# Side-chain swaps in a nanobody against an NAD-dependent epimerase/dehydratase domain-containing protein

The target was an NAD-dependent epimerase/dehydratase domain-containing protein from Mesangiospermae.

Target sequence: MSKVCVTGAAGYIASWLVKKLLERGCTVHGTLRNLGDEKKAGLLRGLPGAAERLVLFEADIYDAASFEPAIQGCEFVFLVATPLQHNSGSSKVTTH

Starting nanobody, numbered sequentially along the chain: QVQLQESGGGLVQPGGSLRLSCAASGLTYSSQAVGWFRQAPGKEREFVAMIFWSVGIADYADSVKGRFTISRDNGKNTVYLQMDSLKPEDTAVYYCAATGGILNGGFGPESYASWGQGTQVTVSS

This is the structural model for those sequences.
């Protein structure tokens, strides 16, 4: 099956996609801003199939080069936009 | 440039079936999704179903789960919507749409960059 990269893997839409890709037998490279975030990393590592086929990488949206290790070898890359941490005026993300 | 053309709309009786096709050209990004939306007179355009072009993963609006099936044929550059057990409430103009290369927010109509012209589906006696 395919090797697929998903950025911002613990985000709302991204984690749904990671689960679906693992379910289909894909190898998944997921990025997190902080691998030490046990809540986010643990959630992803607990998905069915994750122990065998999910690899987590630390990547920072302010450093594009930090994503290269996660992207290498992947047939598909899903760039998932993450909410910006900057100031008020934020828009509500609607998912379905 | 992505171009989308719907076909297969028409008049059908309640309980009937219809298959819509969306001929798509210019899909070049692995993360692009193709979706179906519908709009009844006086109502907002609503999500029906979507499929990721590269991997074939799909999702559906609750109102159509179990009755509608989205699929794609990458060799023909075509996405299909098989609509079974049709109800009068399914009457609408159906639009095919495609996202850009970056997934933003949800899968509502604001996330889709390219749209077809629509095909009418009417479920009535």
């Amino acid at each position: 099956m395919s090797k697929v990269c998903v950025t911002g893997a613990a985000g709302y839409i991204a984690s749904w996609l990671v689960k679906k890709l693992l379910e289909r037998g894909c190898t998944v490279h997921g990025t997190l801003r902080n691998l030490g975030d046990e809540k986010k990393a643990g959630l992803l590592r607990g998905l069915p199939g994750a122990a065998e086929r999910l690899v987590l990488f630390e990547a920072d949206i302010y450093d594009a080069a930090s994503f290269e290790p996660a992207i290498q070898g992947c047939e598909f890359v899903f760039l998932v936009a993450t909410p910006l941490q900057h100031n008020s005026g934020s828009s509500k993300v609607t998912t379905h | 440039q992505v171009q989308l053309q719907e076909s297969g709309g028409g008049l059908v009786q309640p309980g009937g079936s219809l298959r819509l096709s969306c001929a798509a050209s210019g899909l070049t990004y692995s993360s692009q999704a193709v979706g179906w939306f519908r709009q009844a007179p006086g109502k907002e355009r609503e999500f029906v179903a979507m499929i990721f072009w590269s991997v074939g993963i799909a999702d559906y609006a609750d109102s159509v789960k179990g009755r509608f099936t989205i699929s794609r044929d990458n060799g023909k550059n075509t996405v299909y919507l098989q609509m079974d057990s049709l109800k009068p409430e399914d009457t609408a103009v159906y639009y095919c749409a495609a996202t850009g290369g970056i997934l933003n927010g949800g899968f509502g109509p604001e996330s889709y960059a390219s749209w077809g012209q629509g095909t009418q589906v009417t479920v009535s006696s």

All structures and outcomes below were computed, and none was checked by experiment.

## S30→V + S31→G + I57→R + D59→W

S30→V + S31→G + I57→R + D59→W in the binder was expected to lower affinity sharply relative to the starting design. In CDR1, S30 and S31 had met the target's F76–F78 strand, with S30 hydrogen-bonding to the V77 backbone. In CDR2, I57 had lain against W16, K20, L21 and R24 on a target helix, and D59 against W16.

The variant could not be placed reliably. An arginine beside the target's K20 and R24 may have been repelled, but four simultaneous swaps left the cause open. The starting design remained the running best.

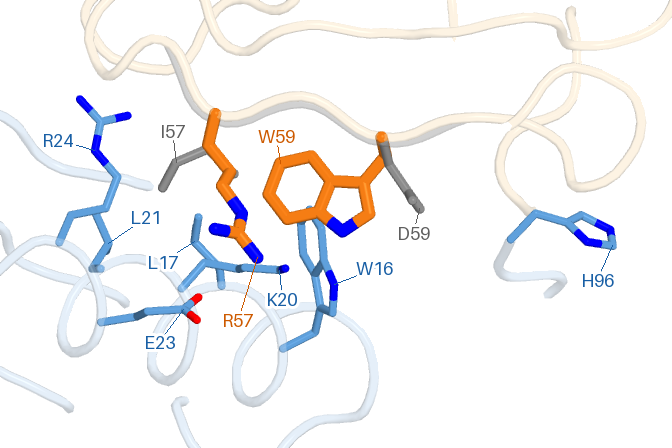
I57→R and D59→W near target W16, K20, L21 and R24, with the variant laid onto the earlier pose (old side chains gray, new ones orange, target residues blue). Each close-up shows one of several predicted models, with close polar atoms joined by dashes; the description keeps to bonds found in a majority of the models.

## Y29→S

Following Y29→S, the binder was predicted to hold the target about as tightly as the running best. Neither residue at this CDR1 position made a lasting contact, so the ring appeared dispensable. Elsewhere, binder S31 and G56 gained hydrogen bonds and I102 reached target A81, without a net benefit. The swap was not kept.

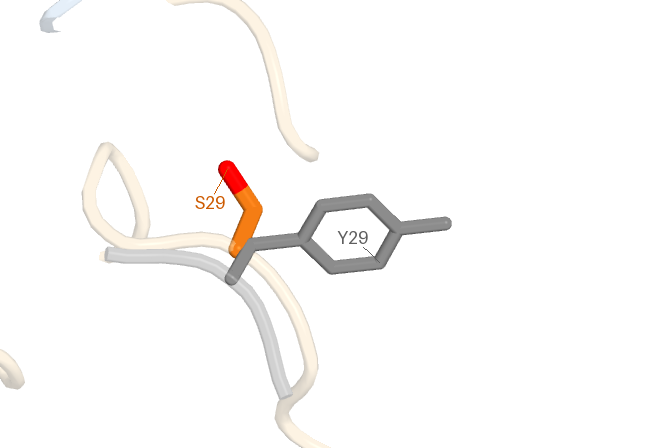
Y29→S, with no target residue near enough to draw.

## I57→Q

For I57→Q, the computed verdict was strongly detrimental. The isoleucine had nestled among target W16, K20, L21 and R24, and with glutamine no dependable pose emerged. Lysine and arginine have long hydrocarbon stems, so this patch was greasier than its charges suggested, and a polar amide probably suited it poorly. I57 stayed.

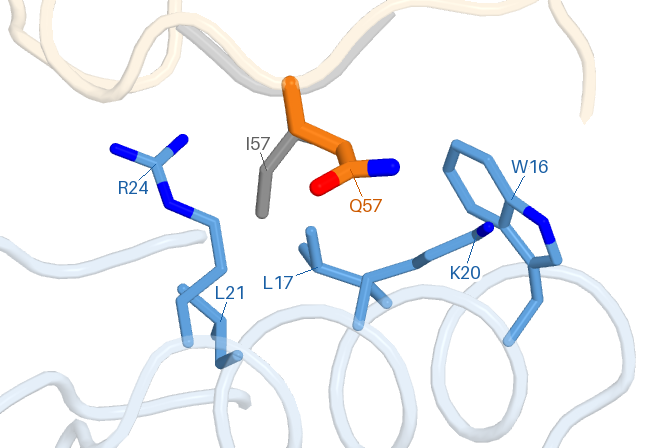
I57→Q beside target W16, L17, K20, L21 and R24, with the variant laid onto the earlier pose.

## I57→D

I57→D hurt predicted binding severely, and the binder's position again became uncertain. Aspartate might in principle have paired with target K20 or R24, but it offered little nonpolar surface to W16 and L21. With positive, neutral and negative polar replacements all faring badly (arginine only in combination), the likeliest reading was that this site needed a hydrophobic side chain. The running best was unchanged.

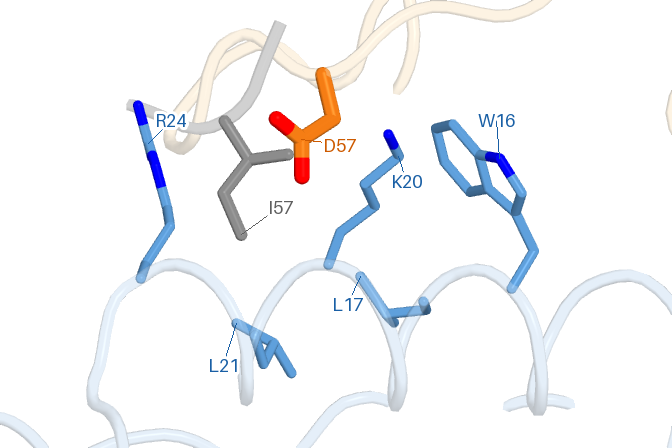
I57→D beside target W16, L17, K20, L21 and R24.

## F52→H

With F52→H, modelled binding came out far weaker than for the running best. F52, in CDR2, had bridged the target's helix and strand by touching W16, L17 and F78. The histidine variant had no trustworthy pose. Its smaller, more polar ring was presumably a poor match for three hydrophobic neighbors, and F52 was retained.

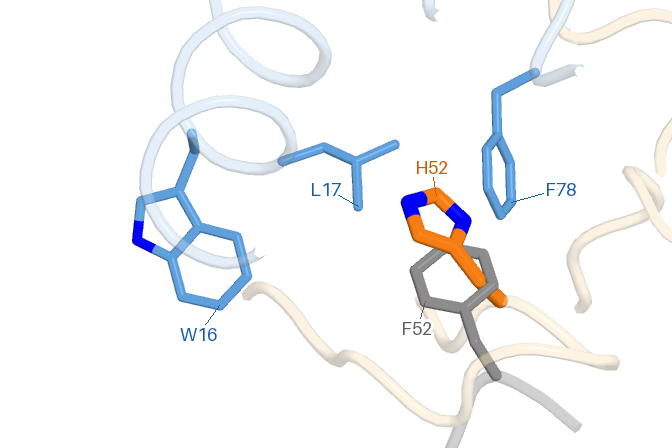
F52→H among target W16, L17 and F78.

## A33→V + G106→D

A33→V + G106→D in the binder was expected to raise affinity. Position 33, in CDR1, had no stable target contact before or after, and position 106, in CDR3, only grazed target I13 either way. Elsewhere, binder M50 came against target W16, and the G56 backbone formed a hydrogen bond to R24.

The effect may have been indirect, through the shape of the binder's loops, and neither swap could be credited alone. The pair became part of the running best.

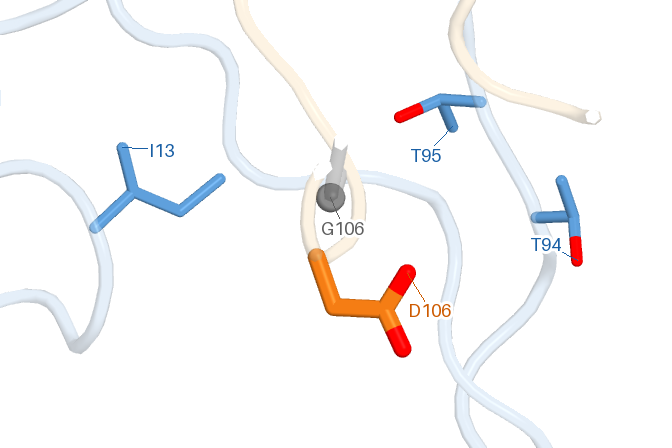
G106→D near target I13, T94 and T95.

## G105→Q

Following G105→Q, the binder was predicted to grip the target more tightly. The CDR3 glycine had only brushed target I13. Glutamine hydrogen-bonded to the backbone of G8, Y12, I13, A14 and A81, and rested against G11 and V80, although the binder's G56 lost its bond to R24.

Where a loop turns into a helix, as it did here in the target, backbone groups are often left without partners. An amide can both donate and accept hydrogen bonds, which plausibly explained the gain. Q105 was carried forward.

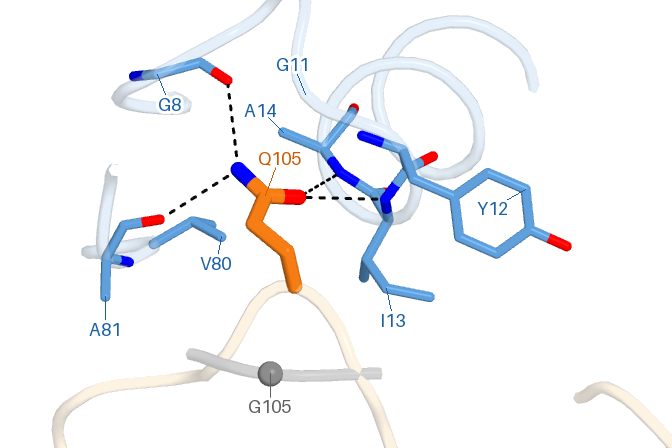
G105→Q among target G8, G11, Y12, I13, A14, V80 and A81, with the old binder laid onto the new pose.

## V55→F + Q105→V

For V55→F + Q105→V, the prediction was a large loss of affinity. V55, in CDR2, had fitted against target F76 and F78 while its backbone bonded to R24, and Q105 had supplied its hydrogen-bond network. The variant found no convincing placement. Phenylalanine may have crowded the strand, and a valine side chain cannot form hydrogen bonds, so either swap could have been responsible. Both were dropped.

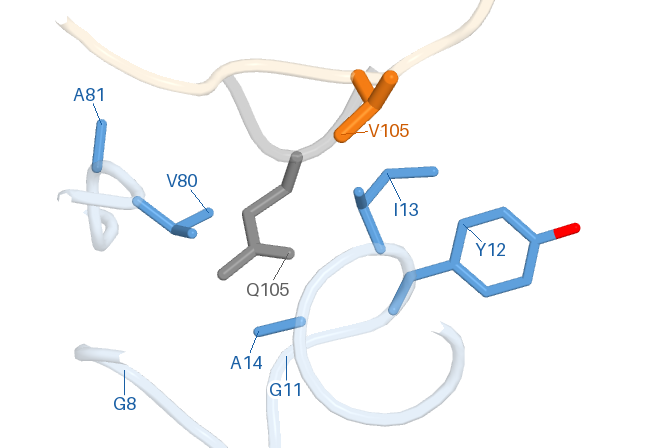
Q105→V near target G8, G11, Y12, I13, A14, V80 and A81, with the variant laid onto the earlier pose.

## F52→L

F52→L greatly hurt computed binding. Leucine still reached target W16, L17 and F78, but over in CDR3, Q105 lost its contact with G11 and its hydrogen bonds to Y12 and I13.

Touching the same neighbors was evidently not enough. Taken with the histidine result, this suggested that the site wanted a ring both large and nonpolar, perhaps to seat the whole binder. F52 stayed.

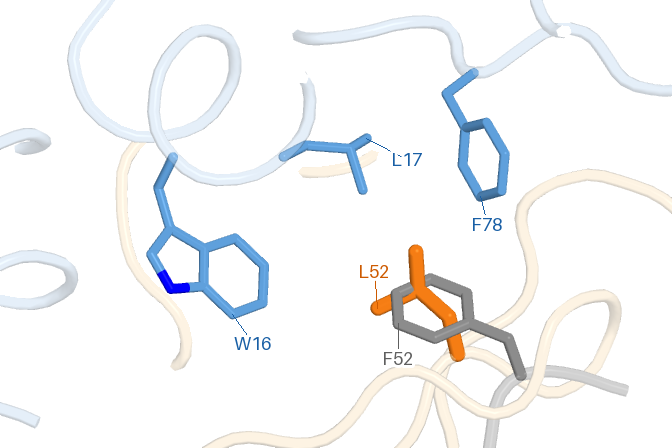
F52→L among target W16, L17 and F78.

## Q105→I + F107→I

With Q105→I + F107→I, predicted binding came out weaker than for the running best. I105 gave up all of the glutamine's hydrogen bonds and touched only target P83, whereas I107 met target I13 as the phenylalanine had. The lost network was the more likely cause, though the swaps were not separated. Neither was kept.

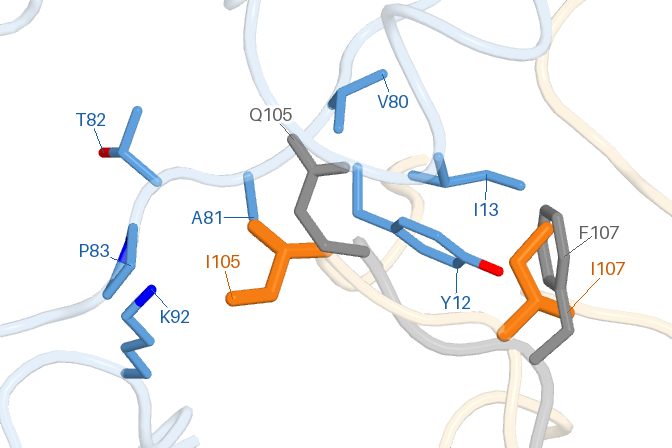
Q105→I and F107→I near target Y12, I13, V80, A81 and P83.

## F52→L + V55→L

F52→L + V55→L in the binder was expected to reduce affinity greatly. The two original residues had together covered target W16, L17, F76 and F78, and the double variant could not be positioned with any certainty. Because F52→L had been very damaging alone, this design said little about leucine at 55. The running best stood.

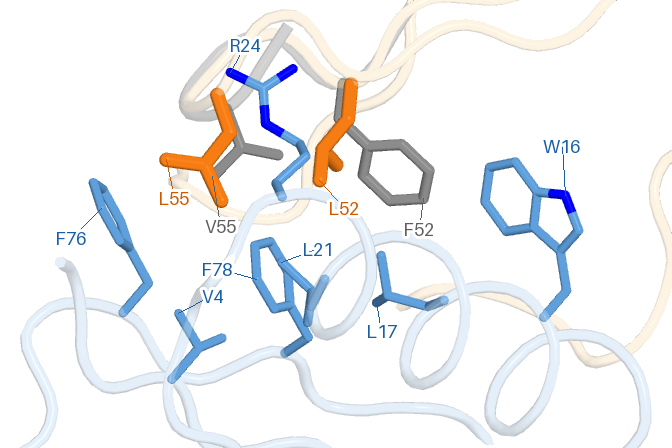
F52→L and V55→L near target W16, L17, L21, R24, F76 and F78.

## G101→S

Following G101→S, the binder was modelled as binding about as well as the running best. Both residues at this CDR3 position merely skimmed target L79, so the added hydroxyl apparently found nothing useful to do. Glycine was retained.

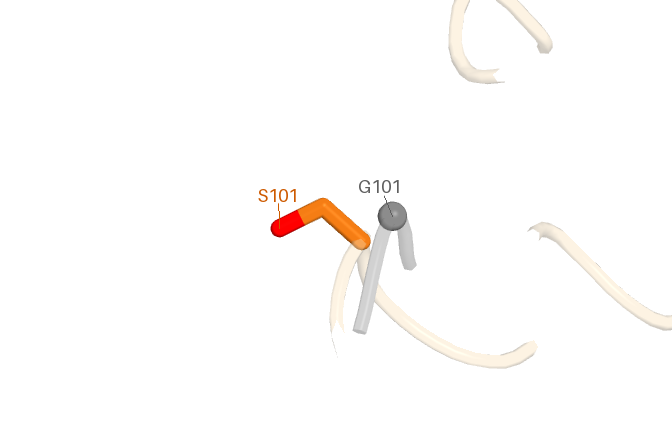
G101→S, with no target residue within drawing range.

## S31→T + L103→V

For S31→T + L103→V, the computed verdict was detrimental. T31 touched target F78, as serine had. In CDR3, V103 preserved the backbone-to-backbone hydrogen bonds with target L79 and A81 but lacked the leucine's contact with V80. New contacts from binder I57 to L17 and from Q105 to A81 and T82 did not make up the difference, and the pair was set aside.

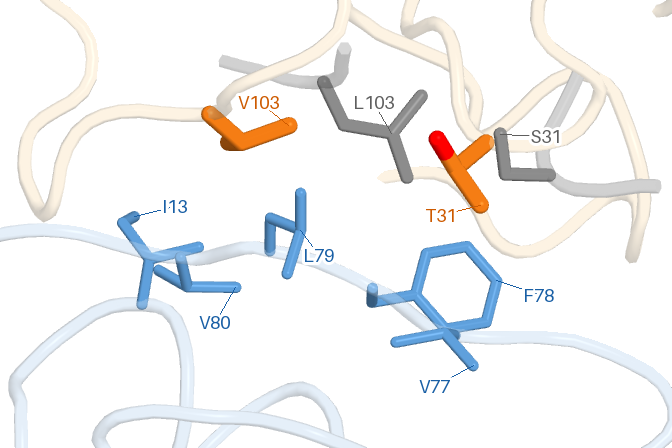
S31→T and L103→V near target I13, V77, F78, L79 and V80.

## L103→V

L103→V on its own also hurt predicted binding, so the previous loss did not require T31. Again the backbone bonds survived and the contact with target V80 disappeared. Valine, one carbon smaller than leucine, was probably too short to reach it. L103 stayed in the running best.

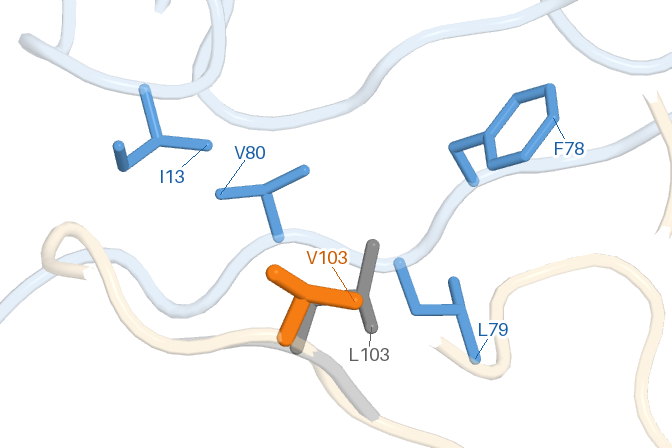
L103→V near target I13, F78, L79 and V80.

## F107→L

With F107→L, computed binding came out stronger than for the running best. The CDR3 phenylalanine had pressed against target I13, whereas leucine hardly reached it. Meanwhile, binder Q105 gained a backbone-to-backbone hydrogen bond with I13, and S30 lost its contact with target F76. Removing the ring may have let CDR3 settle more closely against the start of the helix. L107 was adopted.

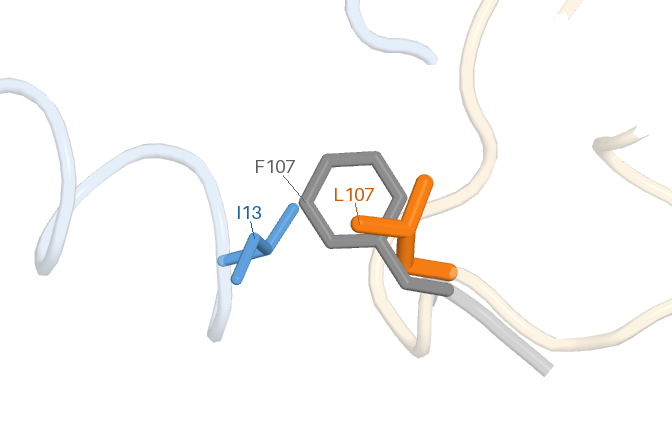
F107→L beside target I13, with the old binder laid onto the new pose.

## G100→K

G100→K in the binder was expected to increase affinity. Neither glycine nor lysine at this CDR3 position touched the target consistently, so the contacts offered no explanation. Replacing a glycine can stiffen a loop, but that was only a possibility here. K100 joined the running best.

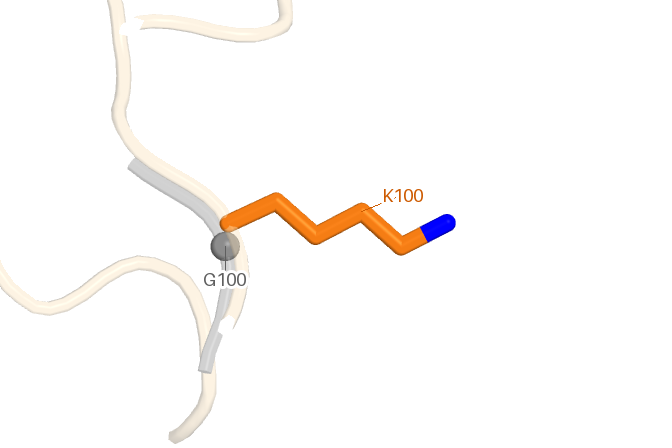
G100→K, with no target residue close enough to show.

## Y29→S + W53→R + L103→I + P109→A

Following Y29→S + W53→R + L103→I + P109→A, the binder was predicted to bind more tightly than the running best. Positions 29, 53 and 109 made no persistent target contacts before or after. I103 kept the backbone bonds to target L79 and A81 and, unlike valine, also kept the contact with V80. Binder Q105 additionally reached P83.

Y29→S had made little difference alone in an earlier background, and the gain could not be assigned to any one swap. All four were kept.

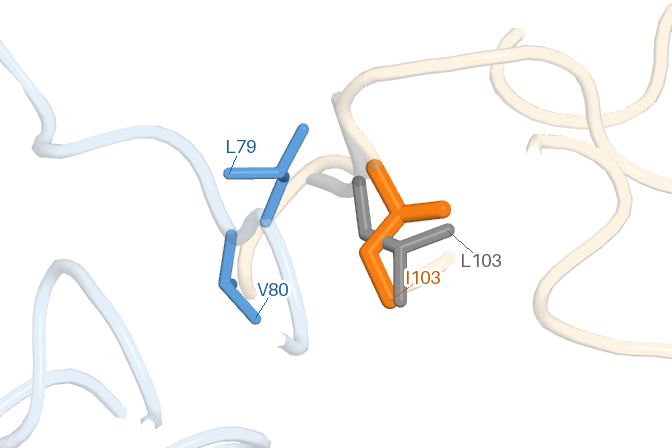
L103→I beside target L79 and V80.

## The best design and what the target wanted

The best design overall carried Y29→S + A33→V + W53→R + G100→K + L103→I + G105→Q + G106→D + F107→L + P109→A. It was predicted to bind far better than the starting nanobody, with a confidently modelled interface.

Final sequence: QVQLQESGGGLVQPGGSLRLSCAASGLTSSSQVVGWFRQAPGKEREFVAMIFRSVGIADYADSVKGRFTISRDNGKNTVYLQMDSLKPEDTAVYYCAATKGIINQDLGAESYASWGQGTQVTVSS

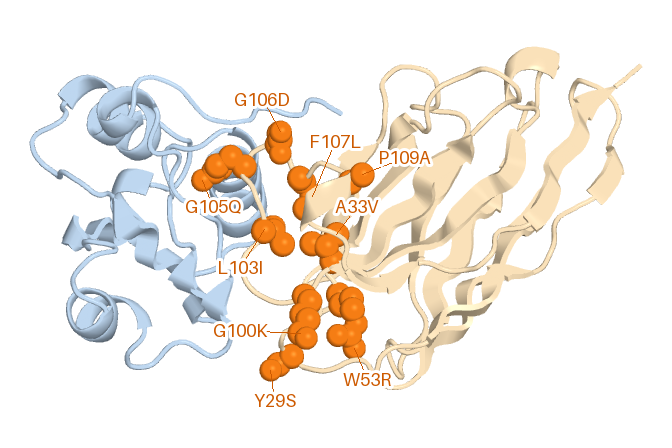
The whole final complex, with the target pale blue, the binder pale orange and side chains that differ from the start as orange spheres.

The predictions favored a hydrophobic CDR2 face over the target's helix and strand. Phenylalanine at binder position 52 spanned target W16, L17 and F78, while isoleucine at 57 covered W16, L17, K20, L21 and R24. V55 met L21, F76 and F78, though it was never swapped alone. Around this core, binder M50 and D59 touched W16, S54 touched F76, and Q32 met F78 and L79.

In CDR3, the predictions favored hydrogen bonds to the target's backbone. Glutamine at 105 engaged G8, Y12, I13, A14 and A81. Position 103 paired its backbone with L79 and A81 and did best with leucine or isoleucine, both long enough to reach V80, while I102 lay along L79–A81. Leucine was preferred to phenylalanine at 107.

The swaps to avoid, on these predictions, were polar or charged residues at 57, histidine or leucine at 52, valine at 103 and probably nonpolar replacements for Q105.